# Design review: a minibinder against macrophage migration inhibitory factor

The target is macrophage migration inhibitory factor from Mesangiospermae.

Target sequence: MPCLTLSTNVNLEGVDTSAVLAEATRVVADVIDKPQNVCLYVMVVLKGSVPICFGGTQQPAAYGELVSIGGLDPVTNKKISAGIATILSKNLSIPKSRFFLLFFDTKANPAQELAHCLHALHQE

Starting binder sequence: MERLTEQELEAAALAKALVRASRDPDGTVSVVFFTPADPDDEDDLLVVNITARRDPSGEARIVDVDRSRAN

Predicted complex (target, then binder):
Amino acid sequence: MPCLTLSTNVNLEGVDTSAVLAEATRVVADVIDKPQNVCLYVMVVLKGSVPICFGGTQQPAAYGELVSIGGLDPVTNKKISAGIATILSKNLSIPKSRFFLLFFDTKANPAQELAHCLHALHQE
Amino acid sequence: MERLTEQELEAAALAKALVRASRDPDGTVSVVFFTPADPDDEDDLLVVNITARRDPSGEARIVDVDRSRAN
């Protein structure tokens, strides 16, 4: 059950957030190569208007985290990042060089996986 | 082997710090970012993956630095 969280300083007012969420879900589901029902278990959280300073400026930027039980390697990581970066560039005008994405690949047992997902949902 | 750029060194430090903070001894943390392949051409980007994990002694180590063209 992959969980992608995206935070940006861009205001989401007037943005087709349903389209952004759907596109991001497809990128994650397609690259992780799970059974056809994986899209039902991919979570994407999009947070706008979060104060961000990057490289000494508050110009448009984004930060992301993806937590998964396996299925992550350098090739999949780069594919997911490129797909998400394109979505953010096209929909929010965020330069790709002002976006980075963290990947947490866990082999924890099911109970630990649930704890990691609950922890990610409770972060502020 | 190429030297790490300043941005790659900072990403590596972040990945290791997050591995140290993690309770998962077998997990990995990767940082992926985009940087110009040529400083004079901001449209020609590399996508860079940097991965850390714990070694058998429990120390956080970088285990991958992988660069490719973004397009």

Every structure and every effect on binding described here is computed rather than measured.

## The binder's helix and loop

L14I with L18Y: predicted binding improves over the starting design. In the binder's helix, Leu18 rests against target Phe104, while Tyr18 reaches target Leu102 as well. Position 14 stays marginal, and binder Ser30 stops packing against target Phe103. The aromatic ring plausibly covers this hydrophobic patch better, though neither mutation is tested alone. Both carry forward into the parent, the best design so far, on which the next is built.

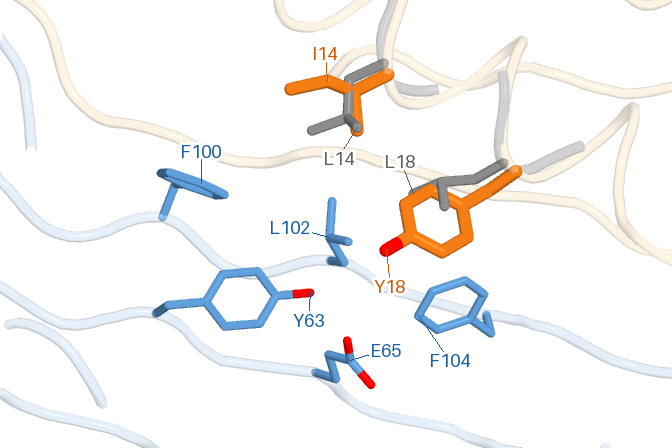
L18Y and L14I near target Leu102 and Phe104, with old side chains in gray, new ones in orange and target residues in blue. Each close-up shows one of several predicted models, with close polar atoms joined by dashes; the description keeps to bonds found in a majority of the models.

D24N, D26N and V47I together are predicted to be favorable. In the binder's loop, Asp24 hydrogen-bonds to target Thr106 and the Lys107 backbone, whereas Asn24 bonds to the Thr106 backbone. Position 26 trades packing against target Lys107 for a backbone hydrogen bond with target Ala108. On the second strand, Ile47 meets target Lys78 as valine does. Neutral amides may suit this loop, or isoleucine may fit more snugly. All three join the parent, although binder Phe34 loses contact with target Ala82 and Phe99.

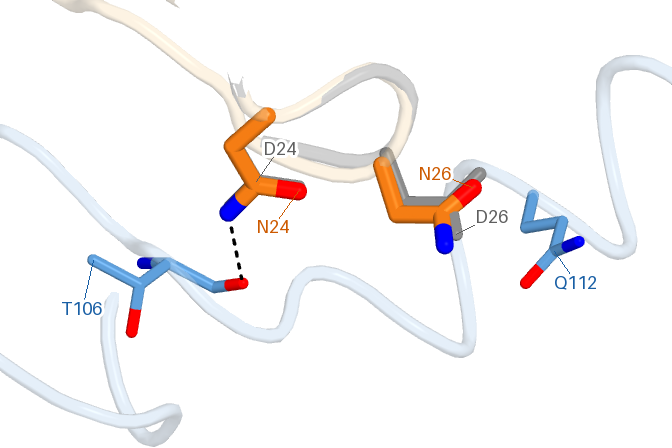
D24N and D26N near target Thr106 and Gln112, with the old binder laid onto the new pose.

## The strands of the binder's sheet

I14E with N49Q probably impairs binding severely, as the prediction gives no reliable pose. In the parent, Ile14 grazes target Leu102, while Asn49 sits against target Pro74 and Lys78 and hydrogen-bonds to Asn77. A charge beside the hydrophobic patch or an overlong amide could be responsible, but there are no dependable new contacts to judge by.

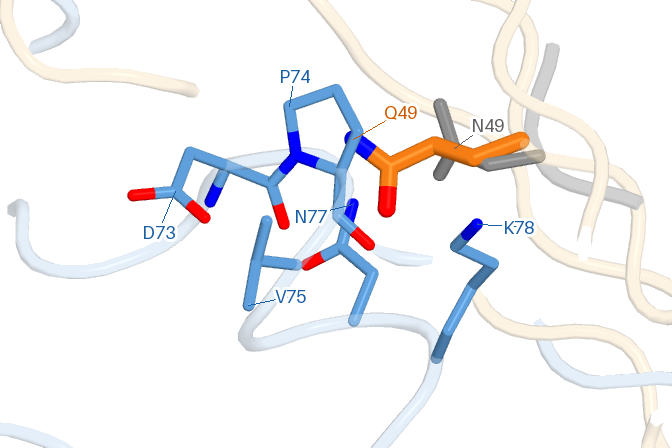
N49Q laid onto the parent's pose, near target Pro74, Asn77 and Lys78.

T28F with R67D: predicted binding deteriorates sharply versus the parent. Position 28, on the first strand, keeps its backbone hydrogen bond with target Asp105, and position 67, on the third, still only brushes target Lys78. The contacts do not explain the loss.

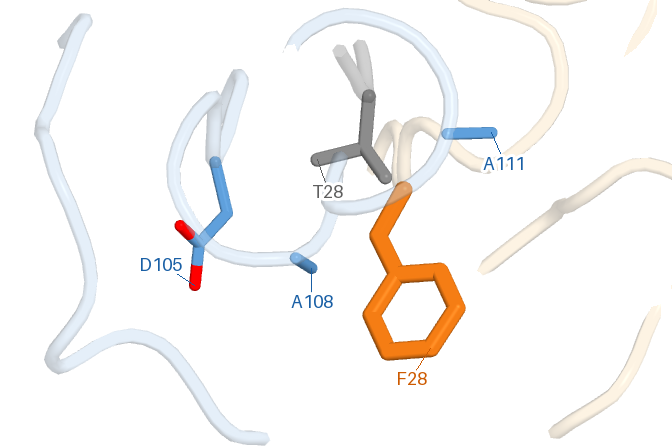
T28F beside target Asp105, Ala108 and Ala111.

V31P, F34A and R53A are computed to be unfavorable. Binder Phe34 lies against target Ser81, Ala85 and Lys96, whereas alanine hardly reaches the surface. Ala53 gives up the arginine's contact with target Ala111. Pro31 keeps target Leu102 and adds Phe100, but binder Ser30 and Val32 let go of target Asn77. Both the missing ring and a proline within a strand are plausible costs.

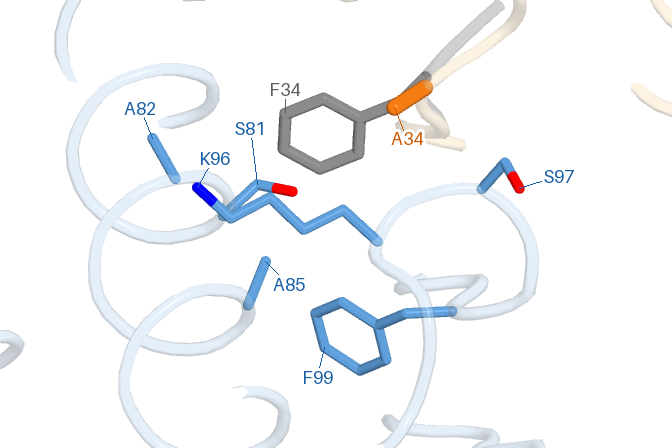
F34A beside target Ser81, Ala85 and Lys96.

F34G with D66Y is expected to impair binding greatly. Glycine likewise forfeits the ring's packing, and Tyr66 touches target Pro74 and Val75 but cannot replace the aspartate's salt bridge to target Lys78. The pose shifts, and binder Val32 leaves target Asn77 and Ser81. The design seems to lose a hydrophobic anchor and a charged one at once.

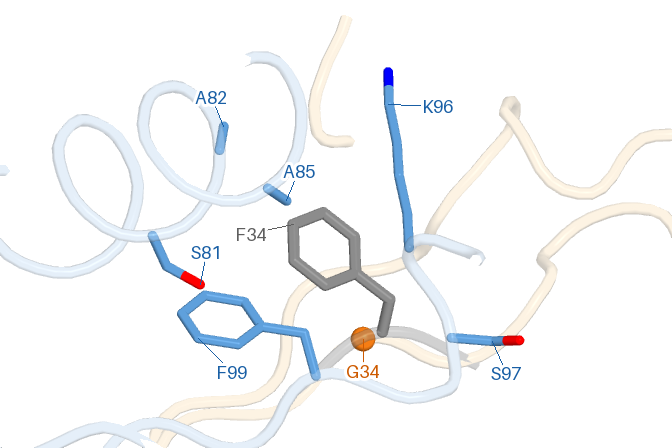
F34G near target Ser81, Lys96, Ser97 and Phe99.

G27Y with V32I: modelled binding deteriorates versus the parent. Tyr27 packs against target Phe104 and Thr106, where the loop's glycine makes only glancing contacts. Ile32 keeps the valine's partners and adds target Lys78. However, binder Asn49 loses Lys78 and binder Asp64 loses target Pro74, so the extra bulk at 32 may displace its neighbors.

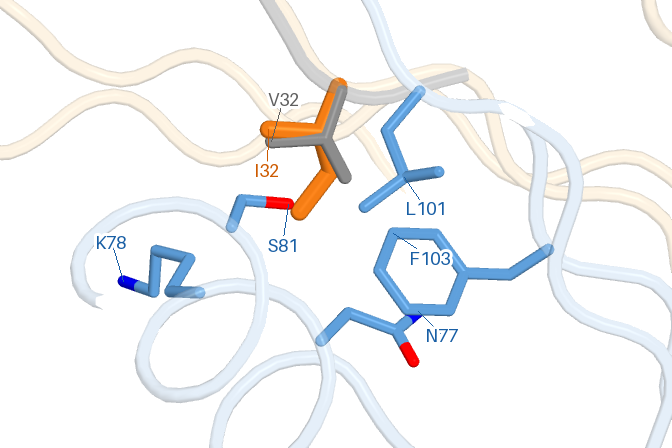
V32I among target Asn77, Lys78, Ser81 and Phe103.

## The target helix at Pro74, Asn77 and Lys78

S30D, N49Q and S68T are predicted to be strongly unfavorable. Binder Asp30 and Gln49 both retain hydrogen bonds to target Asn77, but Gln49 no longer lies against target Lys78, and Thr68 lacks the serine's hydrogen bond to that lysine. The binder also moves, suggesting that larger side chains keep their bonds here at the expense of the surrounding fit.

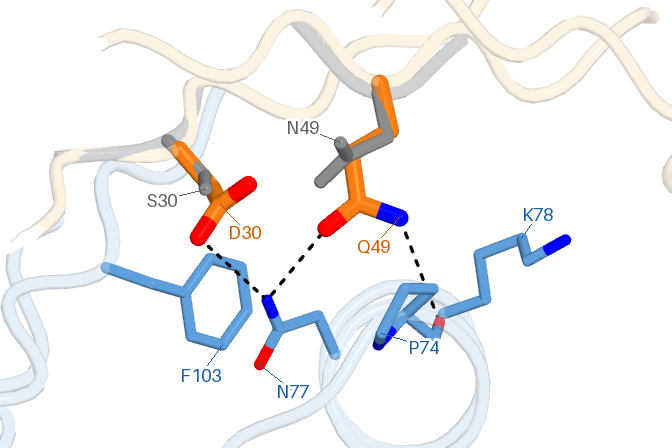
S30D and N49Q near target Pro74, Asn77, Lys78 and Phe103, with the old binder laid onto the new pose.

I47W with N49Y probably weakens binding a great deal, according to the prediction. Trp47 stays on target Lys78 and gains a hydrogen bond to Ser81, while Tyr49 keeps target Pro74 and Asn77 but loses Lys78. Binder Ser30 and Val32 part from Asn77, and binder Asp64 from Pro74. Two aromatic rings may be more than this space can hold.

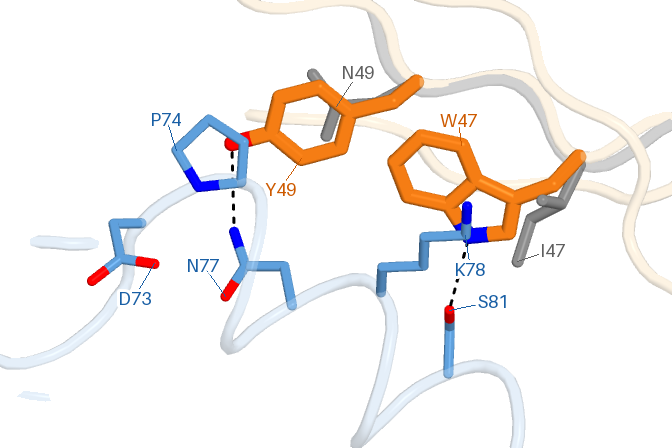
N49Y and I47W near target Asn77, Lys78 and Ser81, with the old binder laid onto the new pose.

S30D, N49Y and R53F: predicted binding falls far below the parent's. Positions 30 and 49 keep their partners, but Phe53 loses target Ala111 and the pose changes. Binder Asn24 and Thr28 lose their hydrogen bonds to target Thr106 and Asp105. A new bond from binder Tyr18 to target Tyr63 apparently cannot offset the disturbed strand pairing.

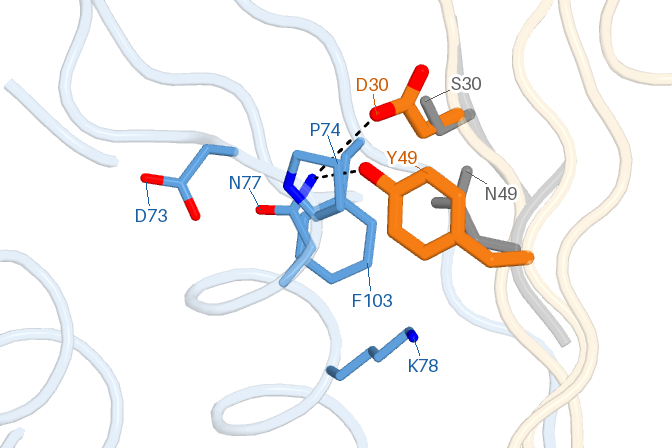
N49Y and S30D near target Pro74, Asn77 and Phe103, with the old binder laid onto the new pose.

## The margins of the binder's sheet

L45S with R53Y is computed to be highly unfavorable. On the binder's second strand, Leu45 contacts target Lys96 and Arg53 contacts target Ala111, and neither replacement finds a steady partner. Binder Asp64 also comes off target Pro74. Serine is likely too short and polar to cover the lysine's aliphatic stem.

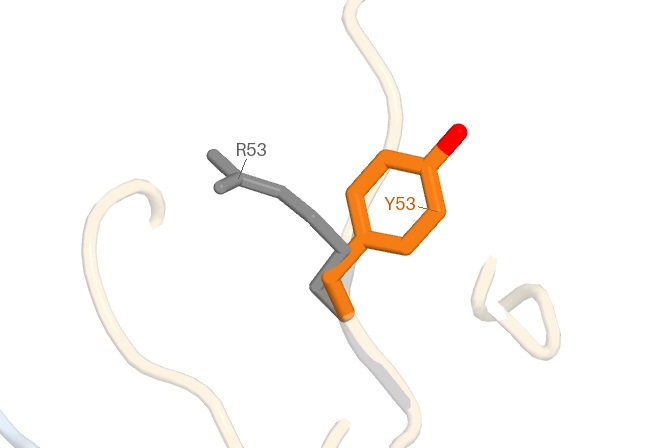
R53Y with the old binder laid onto the new pose and no target residue close enough to draw.

D66L with R67K is expected to impair binding severely, and no trustworthy pose emerges. Binder Asp66 touches target Pro74 and pairs with the charge of Lys78, a pairing leucine cannot make. That is the likelier cause, since R67K conserves charge at a position with little contact, but the mutations are not tested separately.

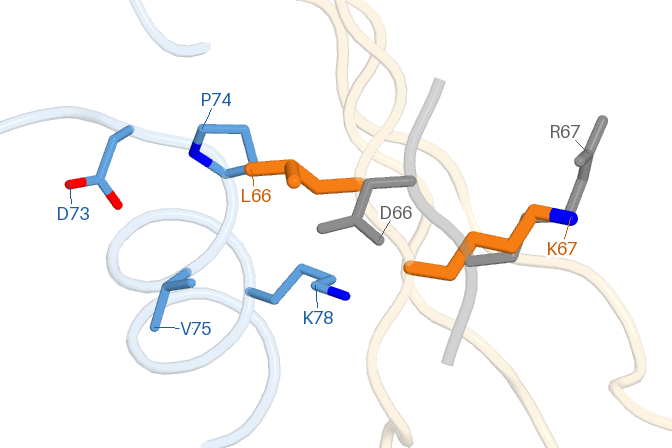
D66L and R67K laid onto the parent's pose, near target Pro74 and Lys78.

V29F with F34H: modelled binding deteriorates steeply. Phe29 meets target Phe104 just as valine does, gaining no partner. His34 keeps target Lys96 but loses Ser81 and Ala85, which suggests that a smaller, more polar ring fills this site poorly.

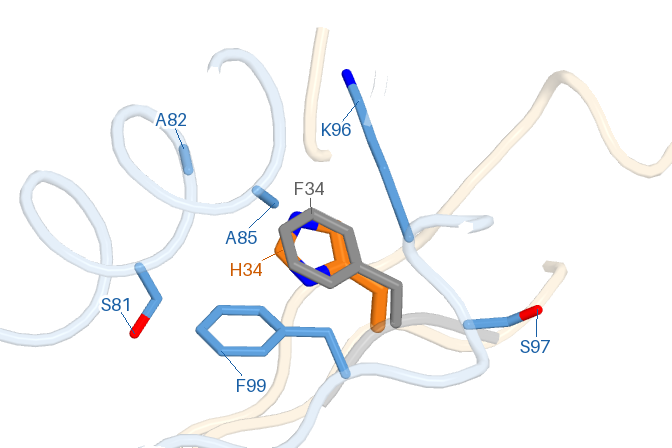
F34H beside target Ser81, Ala85 and Lys96.

F33D with D64L is predicted to be very unfavorable, leaving the binder's placement uncertain. In the parent, Phe33 skims target Phe99 and Phe100, and Asp64 rests on target Pro74. An aspartate near those rings could be costly or could destabilize the binder's first strand, but neither idea can be checked without a pose.

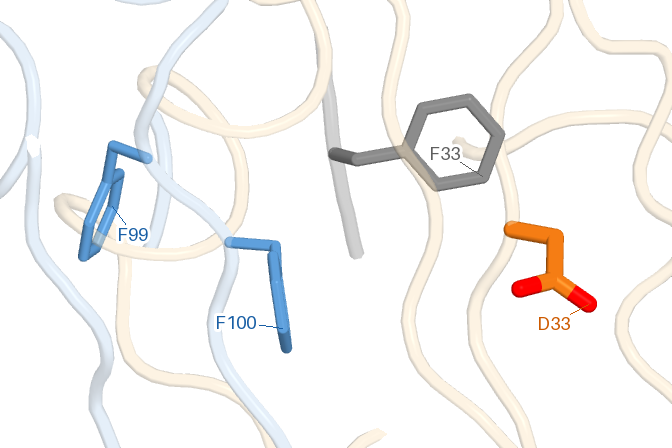
F33D laid onto the parent's pose, near target Phe99 and Phe100.

## The target strand around Phe104

Y18H, S30I and D66E probably impair binding greatly, as modelled. His18 keeps target Leu102 and Phe104, and Glu66 keeps the salt bridge to target Lys78 while leaving Pro74. Ile30 packs against target Phe103 but cannot make the serine's hydrogen bond to target Asn77, which binder Val32 and Asn49 also lose. Disruption around Asn77 is a reasonable, though unisolated, explanation.

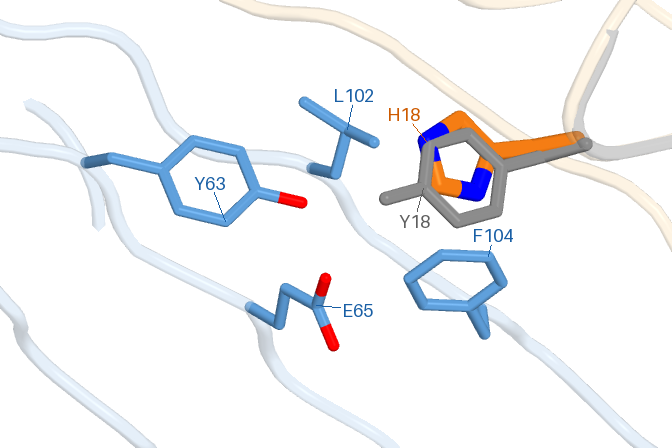
Y18H near target Tyr63, Leu102 and Phe104, with the old binder laid onto the new pose.

G27L with V63T: predicted binding improves over the parent. Gly27 only grazes target Asp105, Thr106 and Ala108, whereas Leu27 settles against target Phe104. Position 63 has no steady target contact before or after. Binder Ser30 regains its packing against target Phe103, and binder Asn24 moves its hydrogen bond from the backbone of target Thr106 to the side chain. Added hydrophobic cover on Phe104 may be the benefit. Tyr27 also reaches that ring in a design that fares worse, so either the side chain's identity or the accompanying mutation matters. G27L and V63T both carry forward.

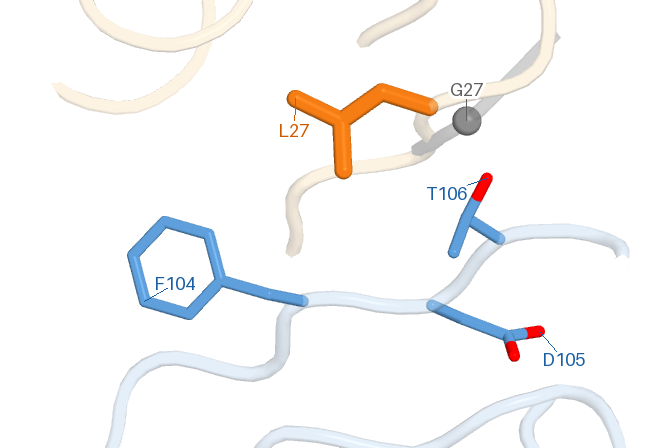
G27L beside target Phe104, Asp105 and Thr106.

## The whole interface

The best design combines L14I, L18Y, D24N, D26N, G27L, V47I and V63T. It is predicted to bind far better than the start, with a confidently modelled interface.

Final sequence: MERLTEQELEAAAIAKAYVRASRNPNLTVSVVFFTPADPDDEDDLLIVNITARRDPSGEARITDVDRSRAN

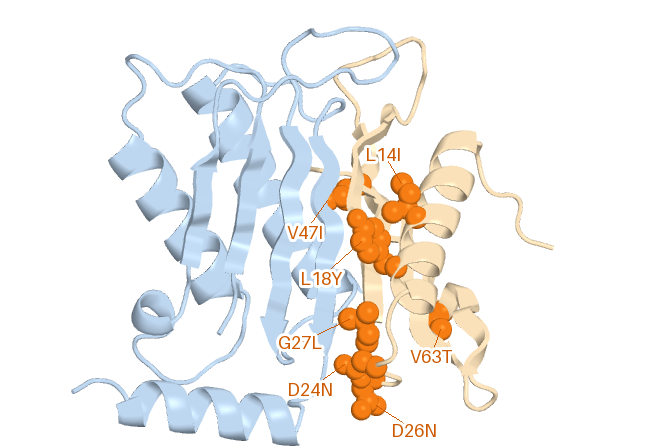
The final complex, with the target in pale blue, the binder in pale orange and side chains that differ from the start as orange spheres.

The predictions favor a binder strand that pairs with the target's, through backbone hydrogen bonds from binder Thr28, Ser30 and Val32 to target Asp105, Phe103 and Leu101. Target Leu102 and Phe104 suit aromatic or aliphatic cover, supplied by binder Tyr18, Leu27, Val29 and Val31. At the strand's far end, the preference is for phenylalanine at binder position 34, with Leu45 alongside on target Lys96. Neutral asparagines at 24 and 26 fit the binder's loop.

Against the target helix, the predictions favor compact side chains: polar Ser30 and Asn49 for target Asn77, Asp64 for target Pro74, and aliphatic Ile47, acidic Asp66 and hydrogen-bonding Ser68 around target Lys78. They disfavor larger residues at binder positions 30 and 49, smaller or more polar ones at 34 and 45, and loss of the charge at 66. Because every design changes several residues, these preferences are inferences, best supported at 30, 34, 49 and 66, where different replacements repeatedly accompany weaker predicted binding.